Editing a minibinder against RecO

The target was the DNA repair protein RecO from Bacillaceae, possibly a single domain of it.

Target sequence: MLEKVKGIVLKTQEYGETHKIVTLFGEQTGKITAIARGANKPRSKMTAITQPFIYAENFLYLNARGLSTLQQGDVIDSFRGIREDIIKTAYAAYIAELTDKIMERHEADAFLFKQLYLTLKEYLRVKNQQFRL

Starting binder: MTFIEMLQERADNEPNPKAKLYLQMKTKIAIFMERYQALLAAGESVDELKADIRAYLAQVKADYEANRGNPDLAKVYKAHYEVVTKLLADI

All structures and binding effects here were computed rather than measured, and they could be mistaken.

Step 1. The A79G variant was predicted to bind about as strongly as the starting binder, our template, which stayed in place. In the binder's fourth helix, A79 had rested against target K101, whereas glycine only grazed target L98, K101 and I102. That methyl group apparently contributed little.

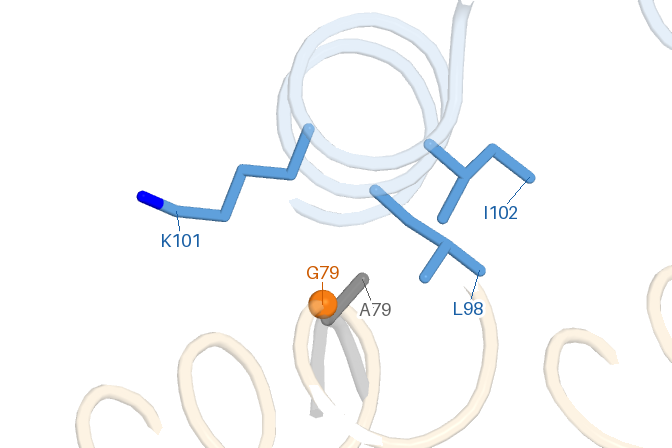
A79G beside target L98, K101 and I102, with the old side chain gray, the new one orange and target residues blue. Here and below, any dashes link polar atoms that lie close in one sampled model; the text goes by what most predictions agree on, which may be fewer bonds.

Step 2. The V83W form performed far worse than the template in the prediction. Valine, also in helix 4, had packed against target Y94, E97 and L98. Tryptophan lost L98, while binder E82 and K75 lost bonds to target K101 and M103. The bulky ring probably kept this helix from seating properly.

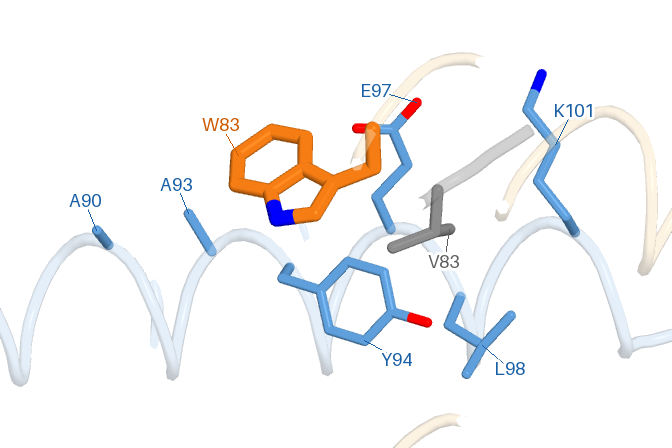
V83W with target Y94, E97, L98 and K101.

Step 3. If tested, M1S was expected to come out about level with the template. The binder's N-terminal methionine had no stable partner, and serine touched target F131. Binder L23 and E34 also picked up contacts, but with no evident benefit, so the template stood.

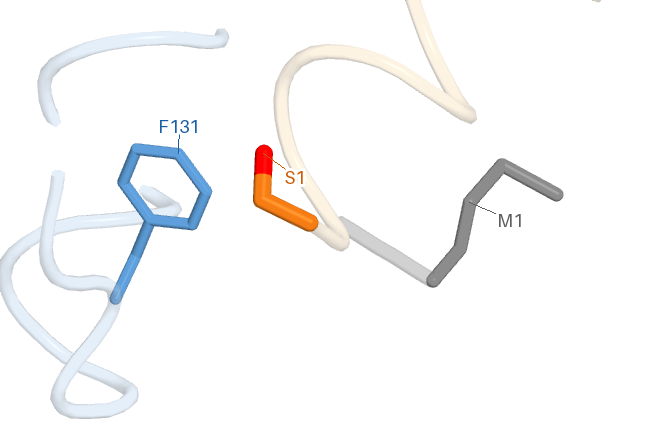
M1S near target F131, with the old binder laid onto the new pose.

Step 4. Together, F3H and L87R seemed to hurt predicted binding badly. In helix 1, histidine kept target Y123 and V126 but lost phenylalanine's contacts with Y91 and F131. In helix 4, arginine still met target Y94 and added a salt bridge to E97, while binder D90 lost its hydrogen bond to Y94. Either more polar replacement could have weakened the hydrophobic packing.

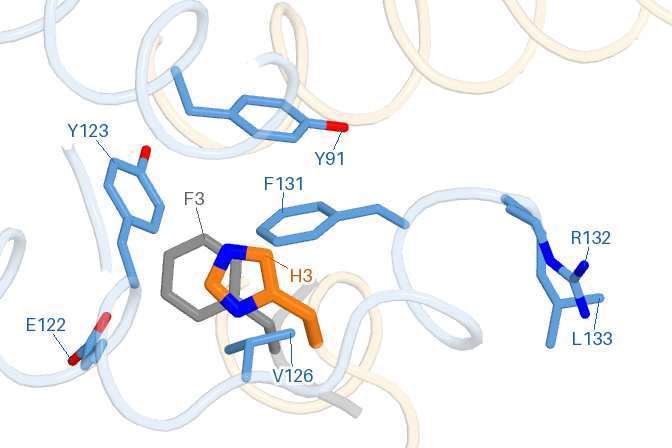
F3H with target Y91, Y123, V126 and F131.

Step 5. The computed call for A79K with L87E was a large loss. The original residues had packed on target K101 and Y94, respectively, but the variant could not be placed reliably, leaving no new contacts to read. Lysine near K101, or glutamate near target E97, might have brought like charges together.

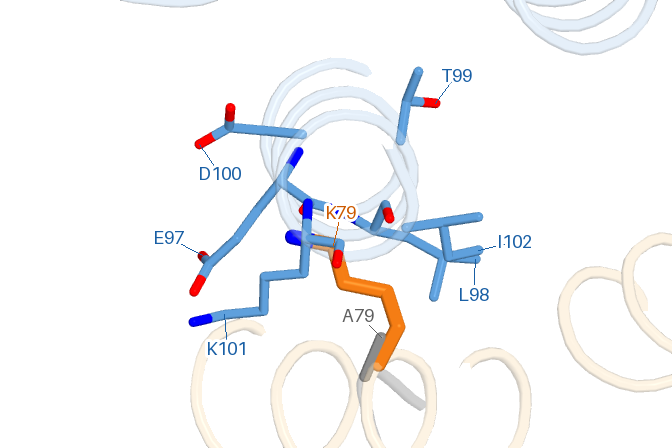
A79K near target E97, L98, K101 and I102, with the variant laid onto the earlier design's pose.

Step 6. The variant carrying L23I and M33H was predicted to bind more strongly than the template, and replaced it. Both edits lay in helix 2. Isoleucine packed on target Q115, which leucine had only brushed. Methionine had lain against target A90, Y91 and Y94; histidine packed on I87 and Y91 and hydrogen-bonded to the I87 backbone. A ring that both packs and bonds plausibly suited that spot, though neither edit was tried alone.

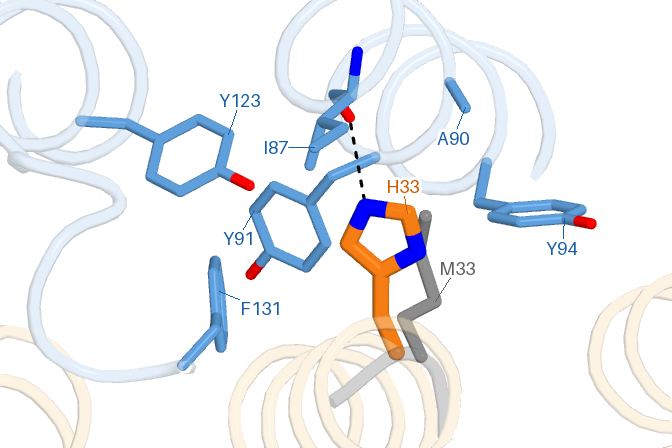
M33H with target I87, A90, Y91 and Y94.

Step 7. The form with V83E and L87F performed far worse than the new template in the model. Glutamate kept valine's neighbors but put a negative charge beside target E97. Phenylalanine, like leucine, packed on target Y94, although binder I29 lost touch with that ring. Repulsion was a likely cause, and crowding could have contributed.

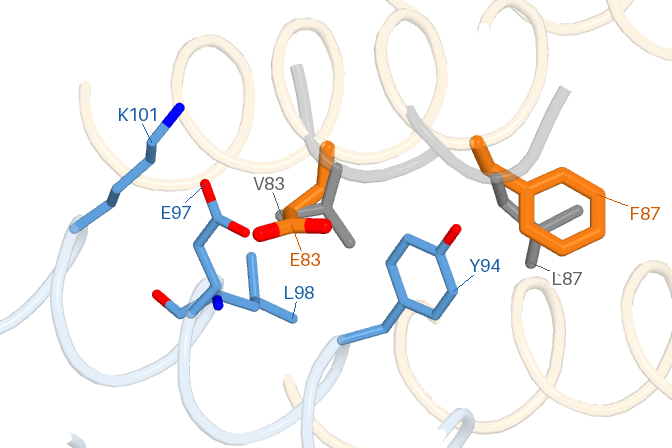
V83E and L87F with target Y94, E97, L98 and K101.

Step 8. H80Y was expected to finish roughly even with the template. In helix 4, histidine had hardly reached target L98, while the longer tyrosine packed against it. The added contact brought no clear advantage, and the edit was not kept.

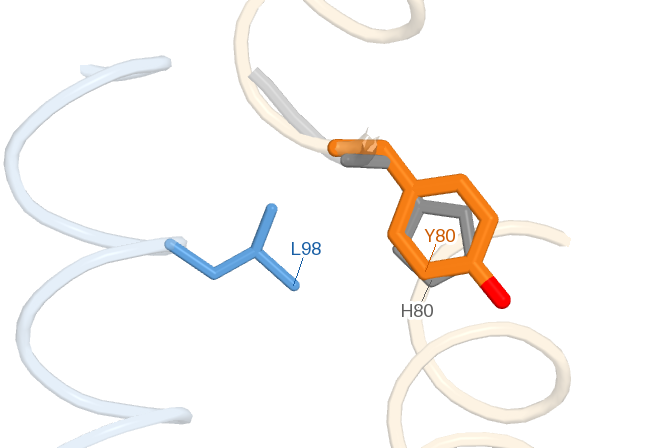
H80Y beside target L98.

Step 9. A19L with K86Y seemed not to matter for predicted binding. Leucine, early in helix 2, packed on target F111 and Q115, where alanine had made only glancing contacts. Tyrosine, in helix 4, traded lysine's salt bridge with target E97 for packing on E97 and K101. Binder K18 also lost its salt bridge to target D109. Gains and losses may have cancelled, and the template remained.

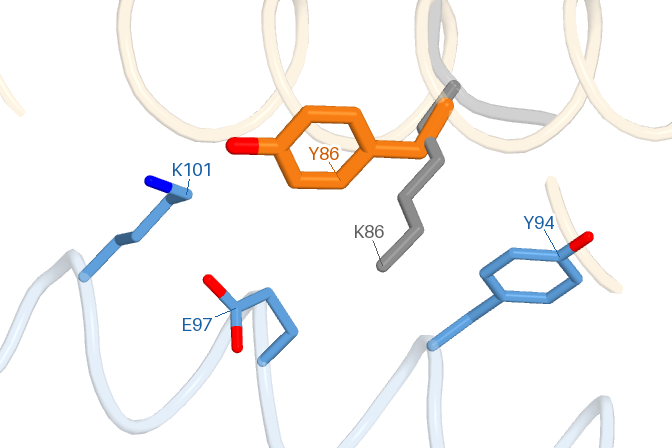
K86Y with target Y94, E97 and K101.

Step 10. For K26M, the predicted call was a gain, and this variant became the template. Midway along helix 2, lysine had packed on target I95 and T119 and hydrogen-bonded to T119 and the Q115 backbone. Methionine gave up those bonds, packed on all of these residues, and kept the bond from its own backbone to target Y91. Binder R10 and E14 now bonded to target T119 and Q115, respectively, and binder Y22 reached target L116. An uncharged chain probably cost less to bury in this largely hydrophobic patch.

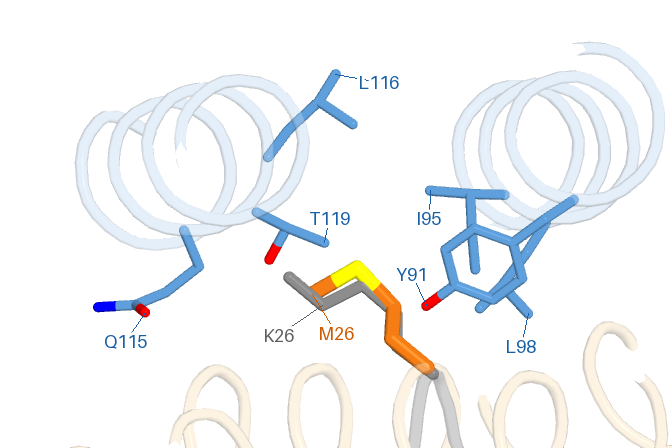
K26M with target Y91, I95, Q115 and T119.

Step 11. The A19V variant was computed to bind about as strongly as the template and was set aside. Valine packed on target L112 and Q115, which alanine had skimmed, but binder E14, N16 and K18 lost contacts. As with leucine earlier, extra bulk here seemed to exchange some contacts for others.

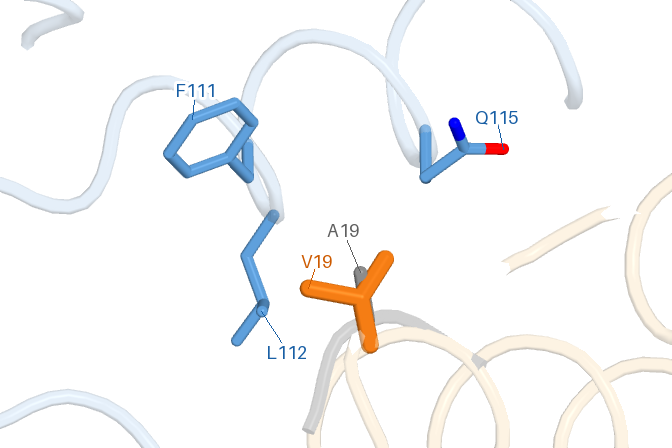
A19V with target F111, L112 and Q115.

Step 12. The form combining A30L and E44Q performed worse than the template in the prediction. In helix 2, alanine had sat against target Y91; leucine instead reached I95, T119 and Y123, and binder F3 lost target Y91, Y123 and V126. Binder position 44, in a loop, had no lasting contact either way. Leucine displacing F3 was the likelier explanation, though it was not isolated.

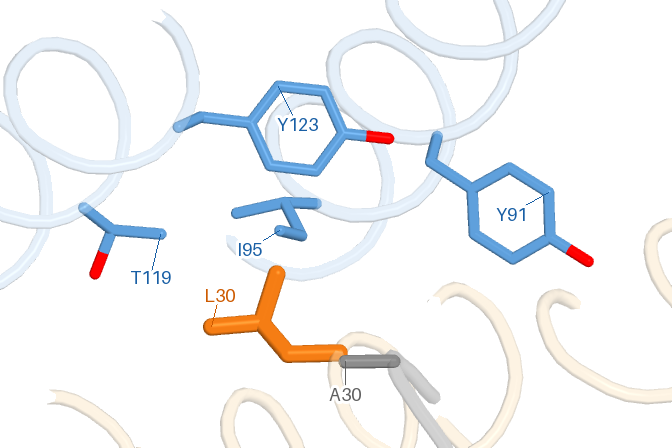
A30L with target Y91, I95, T119 and Y123.

Step 13. If tested, A30D with E34V was expected to come out close to the template, which was retained. Aspartate packed on target Y91 as alanine had, and binder position 34, a turn along the helix, stayed unengaged. Position 30 thus appeared to tolerate a short charged side chain, at least in this pairing.

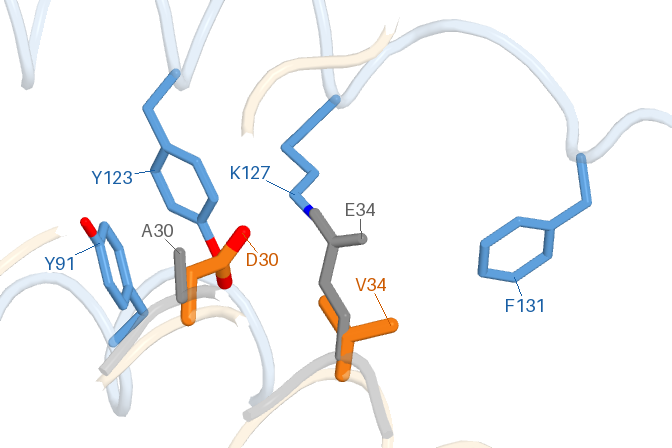
A30D and E34V near target Y91, Y123, K127 and F131.

Step 14. D90T appeared to make little difference to modelled binding and was not adopted. At the end of helix 4, threonine hydrogen-bonded to target Y94 just as aspartate had, suggesting that a negative charge was unnecessary there.

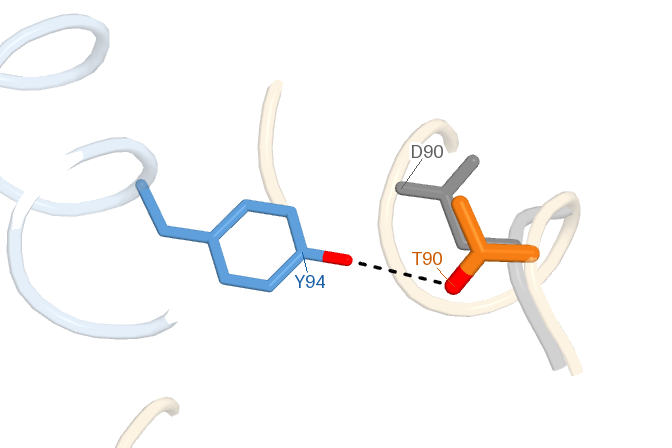
D90T beside target Y94.

Step 15. The computed call for Y22F with E82Q was essentially no change, so the template stayed. In helix 2, phenylalanine lost tyrosine's hydrogen bond to target T99 but kept its packing on L98, T99, I102, L112, Q115 and L116. Glutamine lost glutamate's salt bridge to target K101 but still lay against it. Neither polar link looked essential, although a new bond from binder K75 to the target I102 backbone may have compensated.

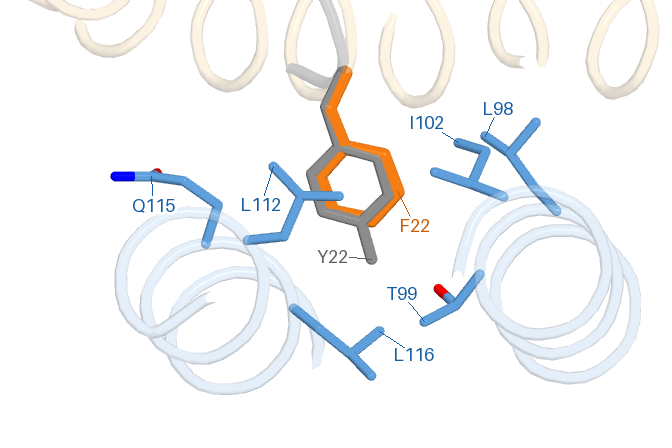
Y22F with target L98, T99, I102, L112, Q115 and L116.

Step 16. The A79S variant was predicted to bind about as well as the template and was not carried forward. Serine kept alanine's packing on target K101 and added a hydrogen bond to its backbone. That bond may only have repaid the cost of taking the hydroxyl out of water.

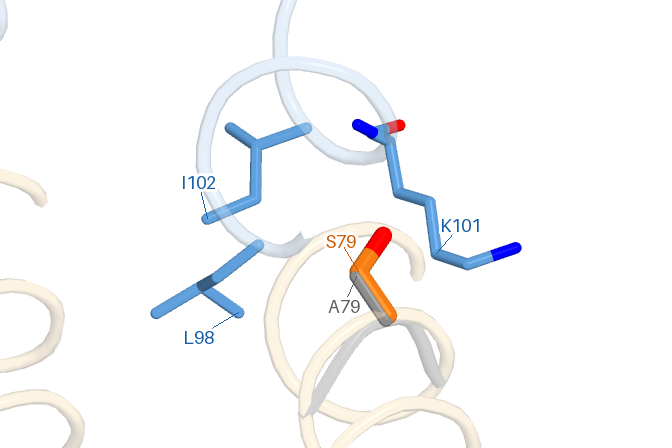
A79S with target L98, K101 and I102.

The best design overall was the template from step 10, carrying L23I, K26M and M33H. Its modelled interface was confident, and it was predicted to bind far better than the starting binder.

Final binder: MTFIEMLQERADNEPNPKAKLYIQMMTKIAIFHERYQALLAAGESVDELKADIRAYLAQVKADYEANRGNPDLAKVYKAHYEVVTKLLADI

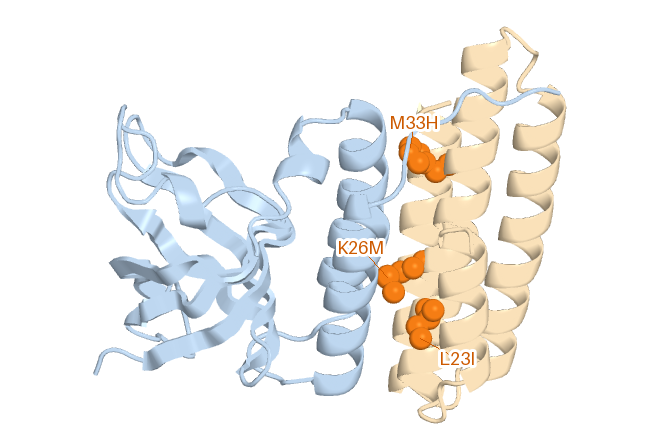
The whole final complex, with the target pale blue, the binder pale orange and the side chains that differ from the start as orange spheres.

So what did this target want? The predictions favored a mostly hydrophobic face on binder helix 2: an aromatic ring at 22 among target L98, I102 and L112, methionine rather than lysine at 26 against target I95 and T119, and, as a pair, isoleucine at 23 with histidine at 33. Binder I29 covered target Y91 and Y94, though it was never varied. Helix 1 supplied F3 against target Y91, Y123 and V126, and R10 in a salt bridge with target E122. On helix 4, the predictions favored modest hydrophobic side chains, V83 and L87, against target Y94, and accepted glycine, alanine or serine at 79.

They argued most directly against tryptophan at binder position 83. On the weaker evidence of paired edits, they also discouraged glutamate at 83, lysine at 79, histidine at 3, leucine at 30, and arginine, glutamate or phenylalanine at 87. Polar links from binder positions 82 and 86 looked negotiable, and simply adding a contact at 1, 19, 79 or 80 brought no clear predicted gain.